# Tuning an antibody Fv against a winged helix-turn-helix protein

Target, a winged helix-turn-helix domain-containing protein from Actinomycetes: MHLTPTEFDLLLCLAGEPGTVLTRERLLAEVWGWPGASGTRTVDSHVKALRAKIGADRVRTVHGVGYALETGAGR

Starting Fv: VH: EVQLQQSGAELVRPGASVKLSCTTSGFSISKLVLHWVKQRPEQGLEWIGRLDVLSRRKKYDPKFQGKATITVDTSSNTAYLHLSSLTSEDTAVYYCDGPIYGSDDIYWGPGTSVTVSS VL: DIVMTQSPSSLTVTTGEKVTMTCKSSQSLHEAPGADNMLTWYQQKPGQSPKLLIYWASTRASGVPDRFTGSGSGTDFTLSISGVQAEDLAVYYCQNFLQVPLTFGAGTKLELK

Backbone model:
Amino acid sequence: MHLTPTEFDLLLCLAGEPGTVLTRERLLAEVWGWPGASGTRTVDSHVKALRAKIGADRVRTVHGVGYALETGAGR
Amino acid sequence: EVQLQQSGAELVRPGASVKLSCTTSGFSISKLVLHWVKQRPEQGLEWIGRLDVLSRRKKYDPKFQGKATITVDTSSNTAYLHLSSLTSEDTAVYYCDGPIYGSDDIYWGPGTSVTVSS
Amino acid sequence: DIVMTQSPSSLTVTTGEKVTMTCKSSQSLHEAPGADNMLTWYQQKPGQSPKLLIYWASTRASGVPDRFTGSGSGTDFTLSISGVQAEDLAVYYCQNFLQVPLTFGAGTKLELK
Repeated sequence: MHLTPTEFDLLLCLAGEPGTVLTRERLLAEVWGWPGASGTRTVDSHVKALRAKIGADRVRTVHGVGYALETGAGR
Repeated sequence: EVQLQQSGAELVRPGASVKLSCTTSGFSISKLVLHWVKQRPEQGLEWIGRLDVLSRRKKYDPKFQGKATITVDTSSNTAYLHLSSLTSEDTAVYYCDGPIYGSDDIYWGPGTSVTVSS
Repeated sequence: DIVMTQSPSSLTVTTGEKVTMTCKSSQSLHEAPGADNMLTWYQQKPGQSPKLLIYWASTRASGVPDRFTGSGSGTDFTLSISGVQAEDLAVYYCQNFLQVPLTFGAGTKLELK
């Protein structure tokens, strides 16, 4: 499975704090360098693309807050 | 009001180093995602790198690794661009700029002129 | 690196005319369905710092007049000025905001007769 540079940076950002919910604003700042509130659909759309490549269960949505990388099955 | 303030013009010799400053006014630098941009008349604008002050994460254009280092002193609301081993190609105006957490705008400093005289 | 190509390099027009300039990226700035086009436009007047004009290809920044319109998607983007005014004398730059390095185009210089 081939990740784009942006998808890879998104995954690295989430993986830097596995299990921790990162806000959309923080993901915008770290991946794209602009934490502006408008354009949060960019985060959502890239997470959808990432899920399609690494498995839907690997990224958890916390509604109204952001996203977290799952720490692993069954432990 | 929100402002970025930059240090004054620098005249330096080849091989030297210089440290340019960018100070926030009207908001805490901890809210800034700080970018540095180089401008030469014939080369336009070049993105050097950024520092997300909140997370302390940095990214650089590979062309500037080893040339430029971005640091911050949050207690003084001041960030710095360190330029090393200066050559005539480093003669430029350097801008600090960036968005603030919660804002849909990008603020720009007035620029600092650096002249490297052989 | 994403290469940003602006054209034309300069334009000379009279006040009241419509101006159109383009920015092309070497790869799409729209990576996922529903995502923004990660492109910004800046205006730099003589002797001044750049100022944000348009972000995400088409959204005007605060305080930017309605005569400025950004459009396009993917690799092809356009900045239009309807009814150019004297104060619009500047160089206009586009910038990639999709991925590091956040490269700029070379600029389009707008000159008034």

The site centres on a target loop, Gly33 to Gly39, and the neighbouring helices. Binder residues are labelled VH or VL, unlabelled residues are the target's, and numbering is sequential along each chain.

All structures and binding effects here are computed, not measured. Each step makes replacements in the template, the best design so far.

## Step 1: VL D36Q

VL Asp36, in CDR-L1, hydrogen-bonds to Thr42. Would you expect glutamine to help engagement?

Result: Yes, it is predicted to help, and this variant becomes the template. VL Gln36 keeps the backbone bond to Thr42 and hydrogen-bonds to Arg41. A longer, neutral side chain may fit this helix better.

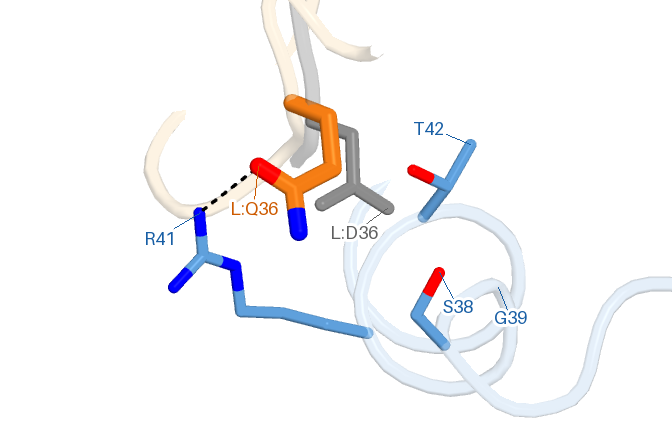
VL D36Q, old side chain gray and new orange, with target Arg41 and Thr42 in blue. Throughout, dashed lines are the polar contacts of just the one model drawn; a bond that most other predictions lack is treated as absent in the text.

## Step 2: VH I100T, I106L; VL E31D, F97L

VH Ile100 grazes Pro35, VH Ile106 and VL Phe97 flank Trp34, and VL Glu31 hydrogen-bonds to Thr4 and Thr6. What outcome do you expect?

Result: Predicted binding is greatly impaired. Both leucines still meet Trp34, while VL Asp31 bonds to Thr6 and His46. Small changes of shape may add up.

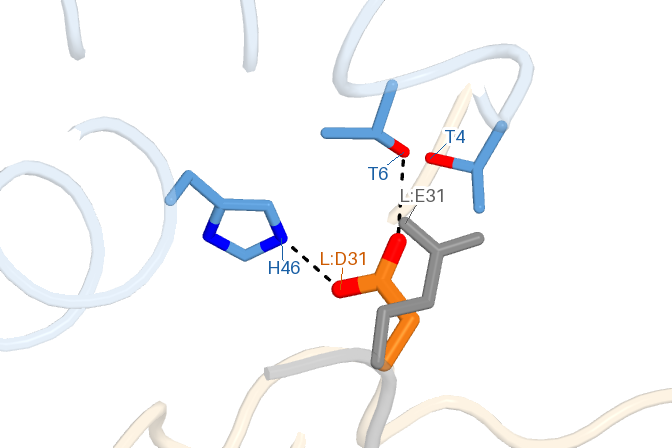
VL E31D with Thr4, Thr6 and His46.

## Step 3: VH S103F; VL G34M

VH Ser103 and VL Gly34 bond through their backbones to Trp34 and Arg41, respectively. How does this variant compare with the template?

Result: It is modelled to bind far more weakly, with no reliable placement. Bulkier side chains may distort either loop.

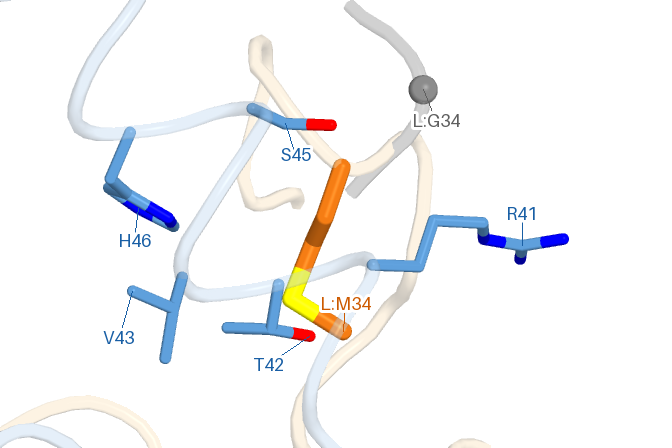
VL G34M laid onto the template's pose, near Arg41 and Ser45.

## Step 4: VL Q99H

VL Gln99, in CDR-L3, rests against Pro5. What is the consequence of histidine?

Result: Essentially unaltered predicted binding, so the template stays. Histidine also covers Pro5, apparently doing the same job.

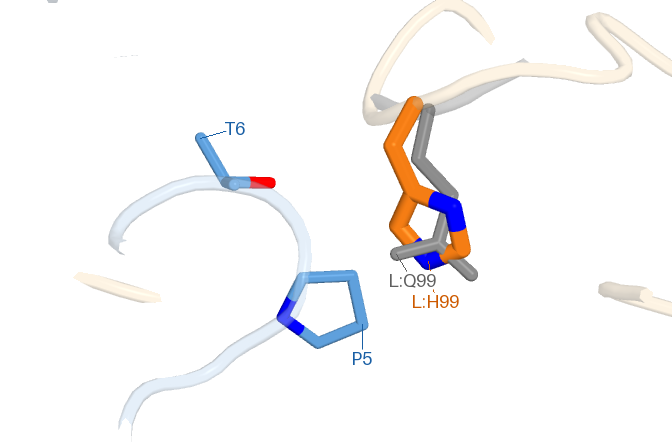
VL Q99H with Pro5 and Thr6.

## Step 5: VL P33K, F97G

The VL Pro33 backbone bonds to Ser45, and VL Phe97 lies against Trp34. Should these replacements help?

Result: No, they are predicted to hinder engagement severely, and no dependable complex emerges. Removing the ring beside Trp34 is a plausible cause, though neither replacement is tested alone.

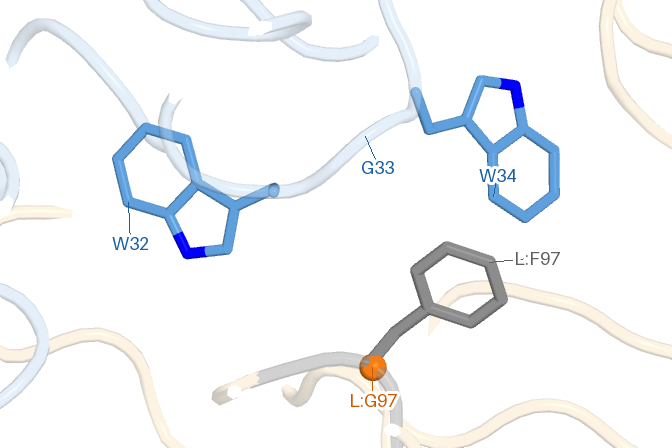
VL F97G laid onto the template's pose, near Trp32 and Trp34.

## Step 6: VH R50E, Y101L, D105I; VL Q99T

VH Arg50 bonds to the Glu30 and Val31 backbone, and VH Tyr101 contacts Glu25, Ala29 and Pro35. VH Asp105 grazes Trp34, while VL Gln99 meets Pro5. What outcome is likely?

Result: Computed binding is greatly impaired, and the pose is uncertain. Glutamate cannot donate arginine's hydrogen bonds and may repel Glu30, but the other replacements could contribute.

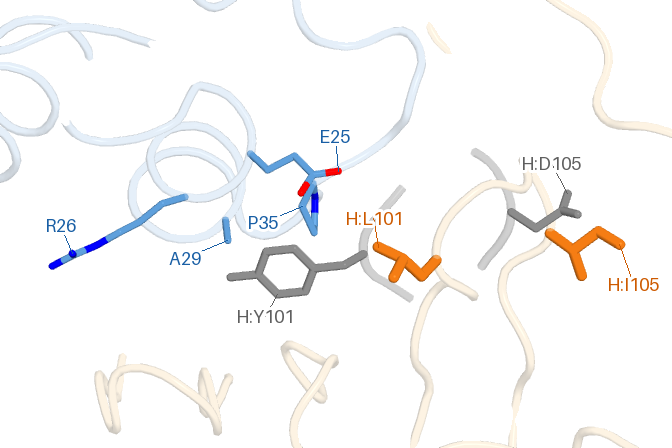
VH Y101L and D105I laid onto the template's pose, near Glu25, Ala29 and Pro35.

## Step 7: VL P33E

VL Pro33, in CDR-L1, holds Ser45 through its backbone. How does the glutamate variant bind?

Result: It is predicted to bind much as the template does and is not kept. The bond survives, presumably because it needs no particular side chain.

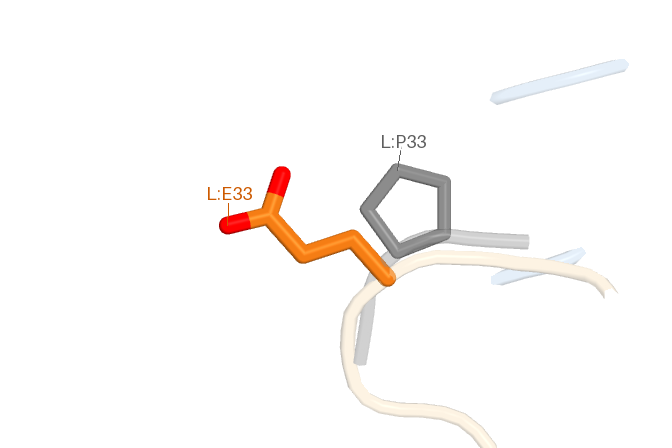
VL P33E, with no target residue close enough to draw.

## Step 8: VH D104G

VH Asp104, in CDR-H3, hydrogen-bonds to the Ala37 and Ser38 backbone and the Ser38 side chain. What follows from glycine?

Result: Sharply reduced predicted binding. Glycine loses these bonds and merely brushes Trp34. The carboxylate probably anchors the target loop.

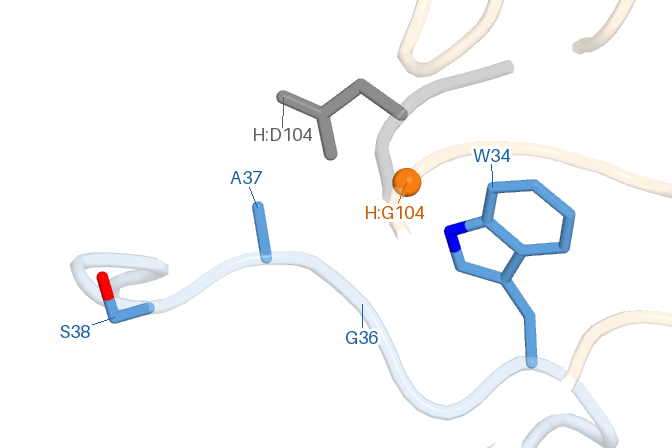
VH D104G with Trp34, Ala37 and Ser38.

## Step 9: VH P99G; VL Q99H

VH Pro99, in CDR-H3, presses against Trp34 and Pro35, and VL Gln99 against Pro5. Would you expect this pair to help?

Result: Yes, predicted engagement improves, and both replacements enter the template. VH Gly99 only skims Pro35, VL His99 still meets Pro5, and VH Asp104 gains a hydrogen bond to Trp34. Since VL Q99H alone is neutral, glycine is the likelier contributor, perhaps letting CDR-H3 settle differently.

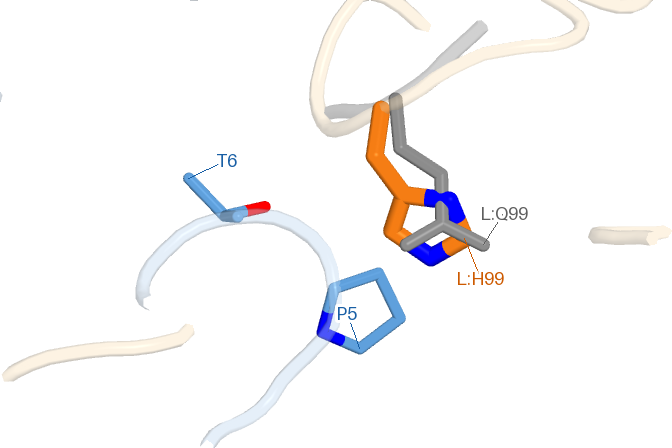
VL Q99H beside Pro5 and Thr6.

## Step 10: VH V33L, K58T, D105T; VL H30S

VH Val33, in CDR-H1, contacts Gly33 and Pro35. The other residues lack steady target contacts. What outcome do you expect?

Result: Predicted binding improves, and all four replacements carry forward. VH Leu33 additionally reaches Ala29. In CDR-H2, VH Asp52 forms a salt bridge with Arg26, VH Leu54 leans on that arginine, and VH Ser55 bonds to Glu30. Leucine may fill the space better, but its share is not isolated.

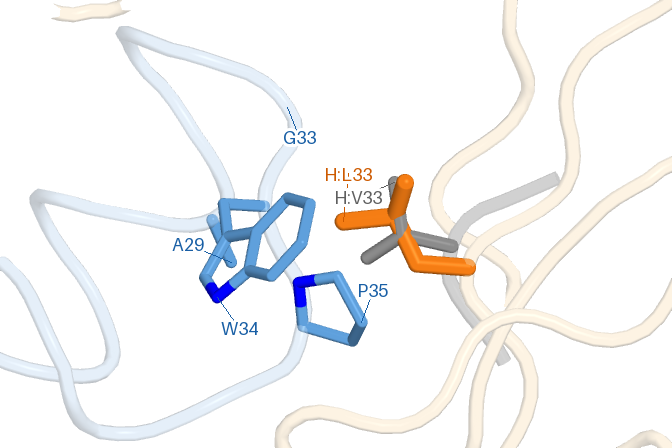
VH V33L with Ala29, Gly33 and Pro35.

## Step 11: VH R50Q, L54H, G102N, S103Q

VH Arg50 holds the Glu30 and Val31 backbone, and VH Leu54 touches Arg26. VH Gly102 and VH Ser103 pair backbone to backbone with Pro35 and Gly36. How does this variant compare?

Result: It is modelled to bind far more weakly. VH Gln50 loses arginine's hydrogen bonds while the other replacements keep their contacts, suggesting that glutamine is too short.

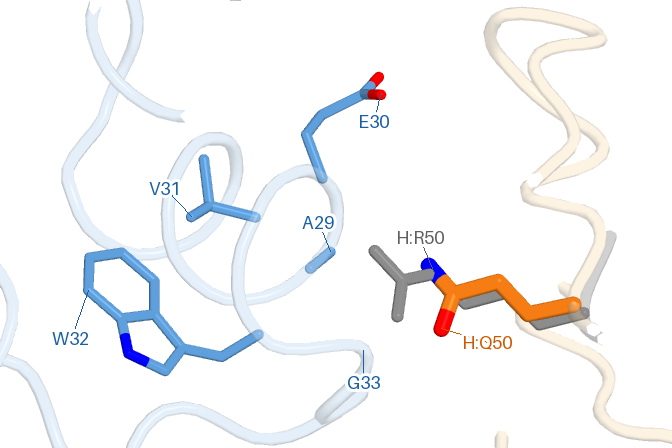
VH R50Q with Glu30, Val31 and Gly33.

## Step 12: VH G99L, T105M; VL Q36D, L102T

VH Gly99 and VH Thr105 skim Pro35, and VL Leu102 grazes Trp32. VL Gln36 lies against Gly39 and Arg41 and bonds to Thr42. What is the consequence?

Result: Reduced predicted binding, although VH Leu99 contacts Trp34 and Pro35 and VL Asp36 forms a salt bridge with Arg41. Losses elsewhere, including the CDR-H2 hold on Arg26, may outweigh these gains.

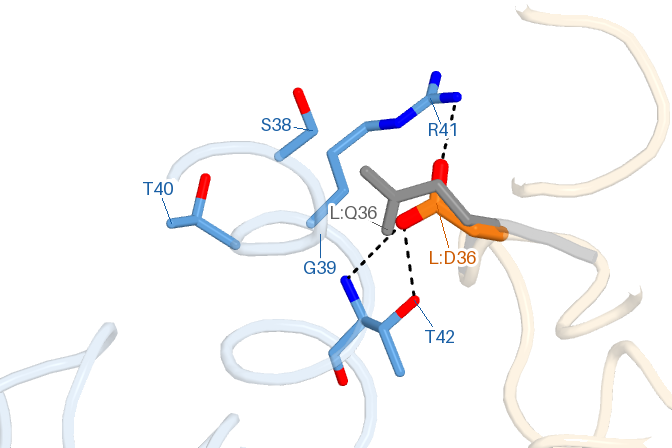
VL Q36D with Gly39, Arg41 and Thr42.

## Step 13: VL W56N

VL Trp56, in CDR-L2, sits against Trp34 and Ser38 and bonds to the Ser38 backbone. Should asparagine help?

Result: No, it is predicted to hinder engagement severely. Asparagine keeps the hydrogen bond but loses the packing, so the broad aromatic surface seems to be what matters.

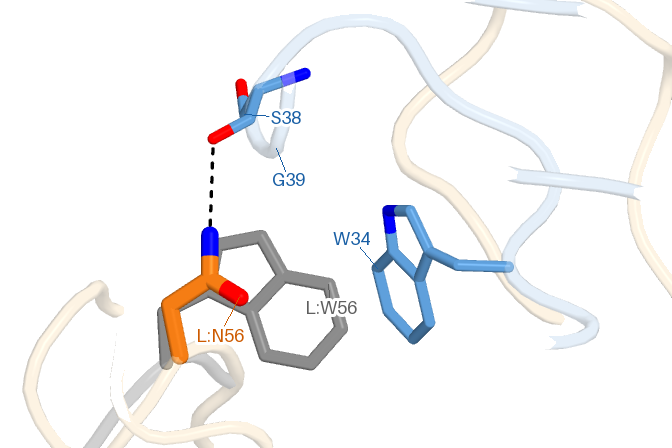
VL W56N with Trp34, Ser38 and Gly39.

## Step 14: VH R50G, I100T

VH Arg50 touches Gly33 and bonds to the Glu30 and Val31 backbone, while VH Ile100 brushes Pro35. What outcome is likely?

Result: Computed binding is greatly impaired. VH Gly50 has no steady target contact, whereas VH Thr100 still brushes Pro35. Losing arginine is the likelier cause, consistent with steps 6 and 11.

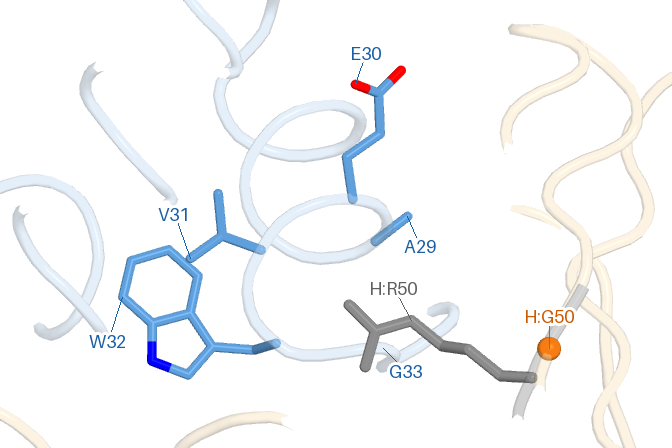
VH R50G with Glu30, Val31 and Gly33.

## Step 15: VH L33G, R57K, Y101L; VL G34Y

VH Leu33 covers Ala29, Gly33 and Pro35, and VH Arg57 forms a salt bridge with Glu30. VH Tyr101 makes only glancing contacts, and the VL Gly34 backbone bonds to Arg41. How does this variant bind?

Result: It is predicted to bind far more weakly, without a trustworthy pose. Lost leucine packing or crowding by the new tyrosine could be responsible.

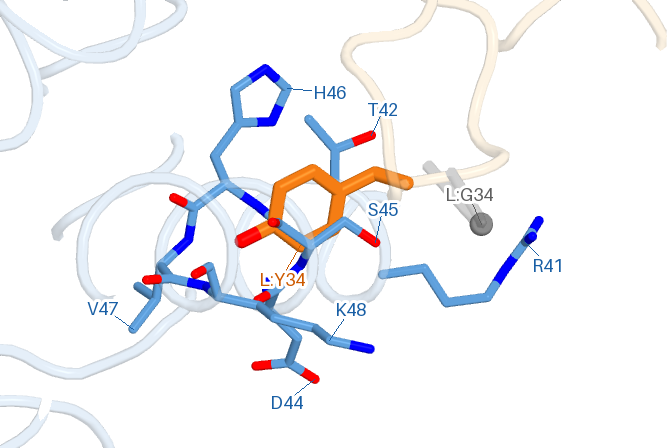
VL G34Y laid onto the template's pose, near Arg41, Asp44 and Ser45.

## Step 16: VH D52N; VL Q36D, F97Y, H99Q

VH Asp52 pairs with Arg26 but lies near the like-charged Glu30. VL Gln36 contacts Gly39, Arg41 and Thr42, VL Phe97 meets Trp34, and VL His99 meets Pro5. What is the consequence?

Result: Reduced predicted binding. VH Asn52 trades the salt bridge for a hydrogen bond to Glu30, and VL Asp36 loses Arg41. VL Tyr97 adds contacts with Trp32 and Gly33, while VL Gln99 keeps Pro5. The lost arginine contacts may tip the balance.

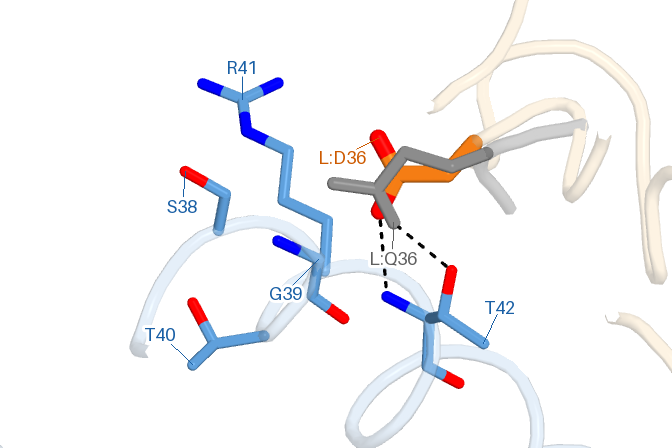
VL Q36D beside Gly39, Arg41 and Thr42.

## The final design

The best design comes from step 10 and carries VH V33L, K58T, P99G and D105T with VL H30S, D36Q and Q99H. It is predicted to bind far better than the start, through a confidently modelled interface.

Final Fv: VH: EVQLQQSGAELVRPGASVKLSCTTSGFSISKLLLHWVKQRPEQGLEWIGRLDVLSRRTKYDPKFQGKATITVDTSSNTAYLHLSSLTSEDTAVYYCDGGIYGSDTIYWGPGTSVTVSS VL: DIVMTQSPSSLTVTTGEKVTMTCKSSQSLSEAPGAQNMLTWYQQKPGQSPKLLIYWASTRASGVPDRFTGSGSGTDFTLSISGVQAEDLAVYYCQNFLHVPLTFGAGTKLELK

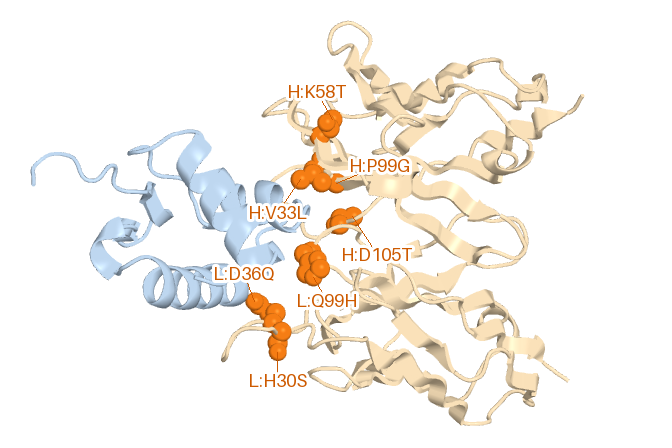
The final complex, target pale blue and binder pale orange, with side chains that differ from the start as orange spheres.

## What this target wants

The predictions favor hydrophobic packing around Trp34 and hydrogen bonds along its loop. Single replacements give the clearest support to a large aromatic at VL 56 and a hydrogen-bond acceptor, aspartate, at VH 104. VL Phe97 and VH Ile106 add to the Trp34 pocket.

Combined replacements suggest, less firmly, arginine at VH 50 for the Glu30 and Val31 backbone, aspartate at VH 52 for Arg26, leucine at VH 33 and glycine at VH 99. Beside Arg41 and Thr42, VL 36 favors glutamine over aspartate. VL 33 tolerates glutamate, and VL 99 accepts glutamine or histidine.

The predictions argue against shrinking the side chains around Trp34, removing VH Arg50 or VH Asp104, and adding bulk at VL Gly34. A new contact is worth judging only alongside what the rest of the interface loses.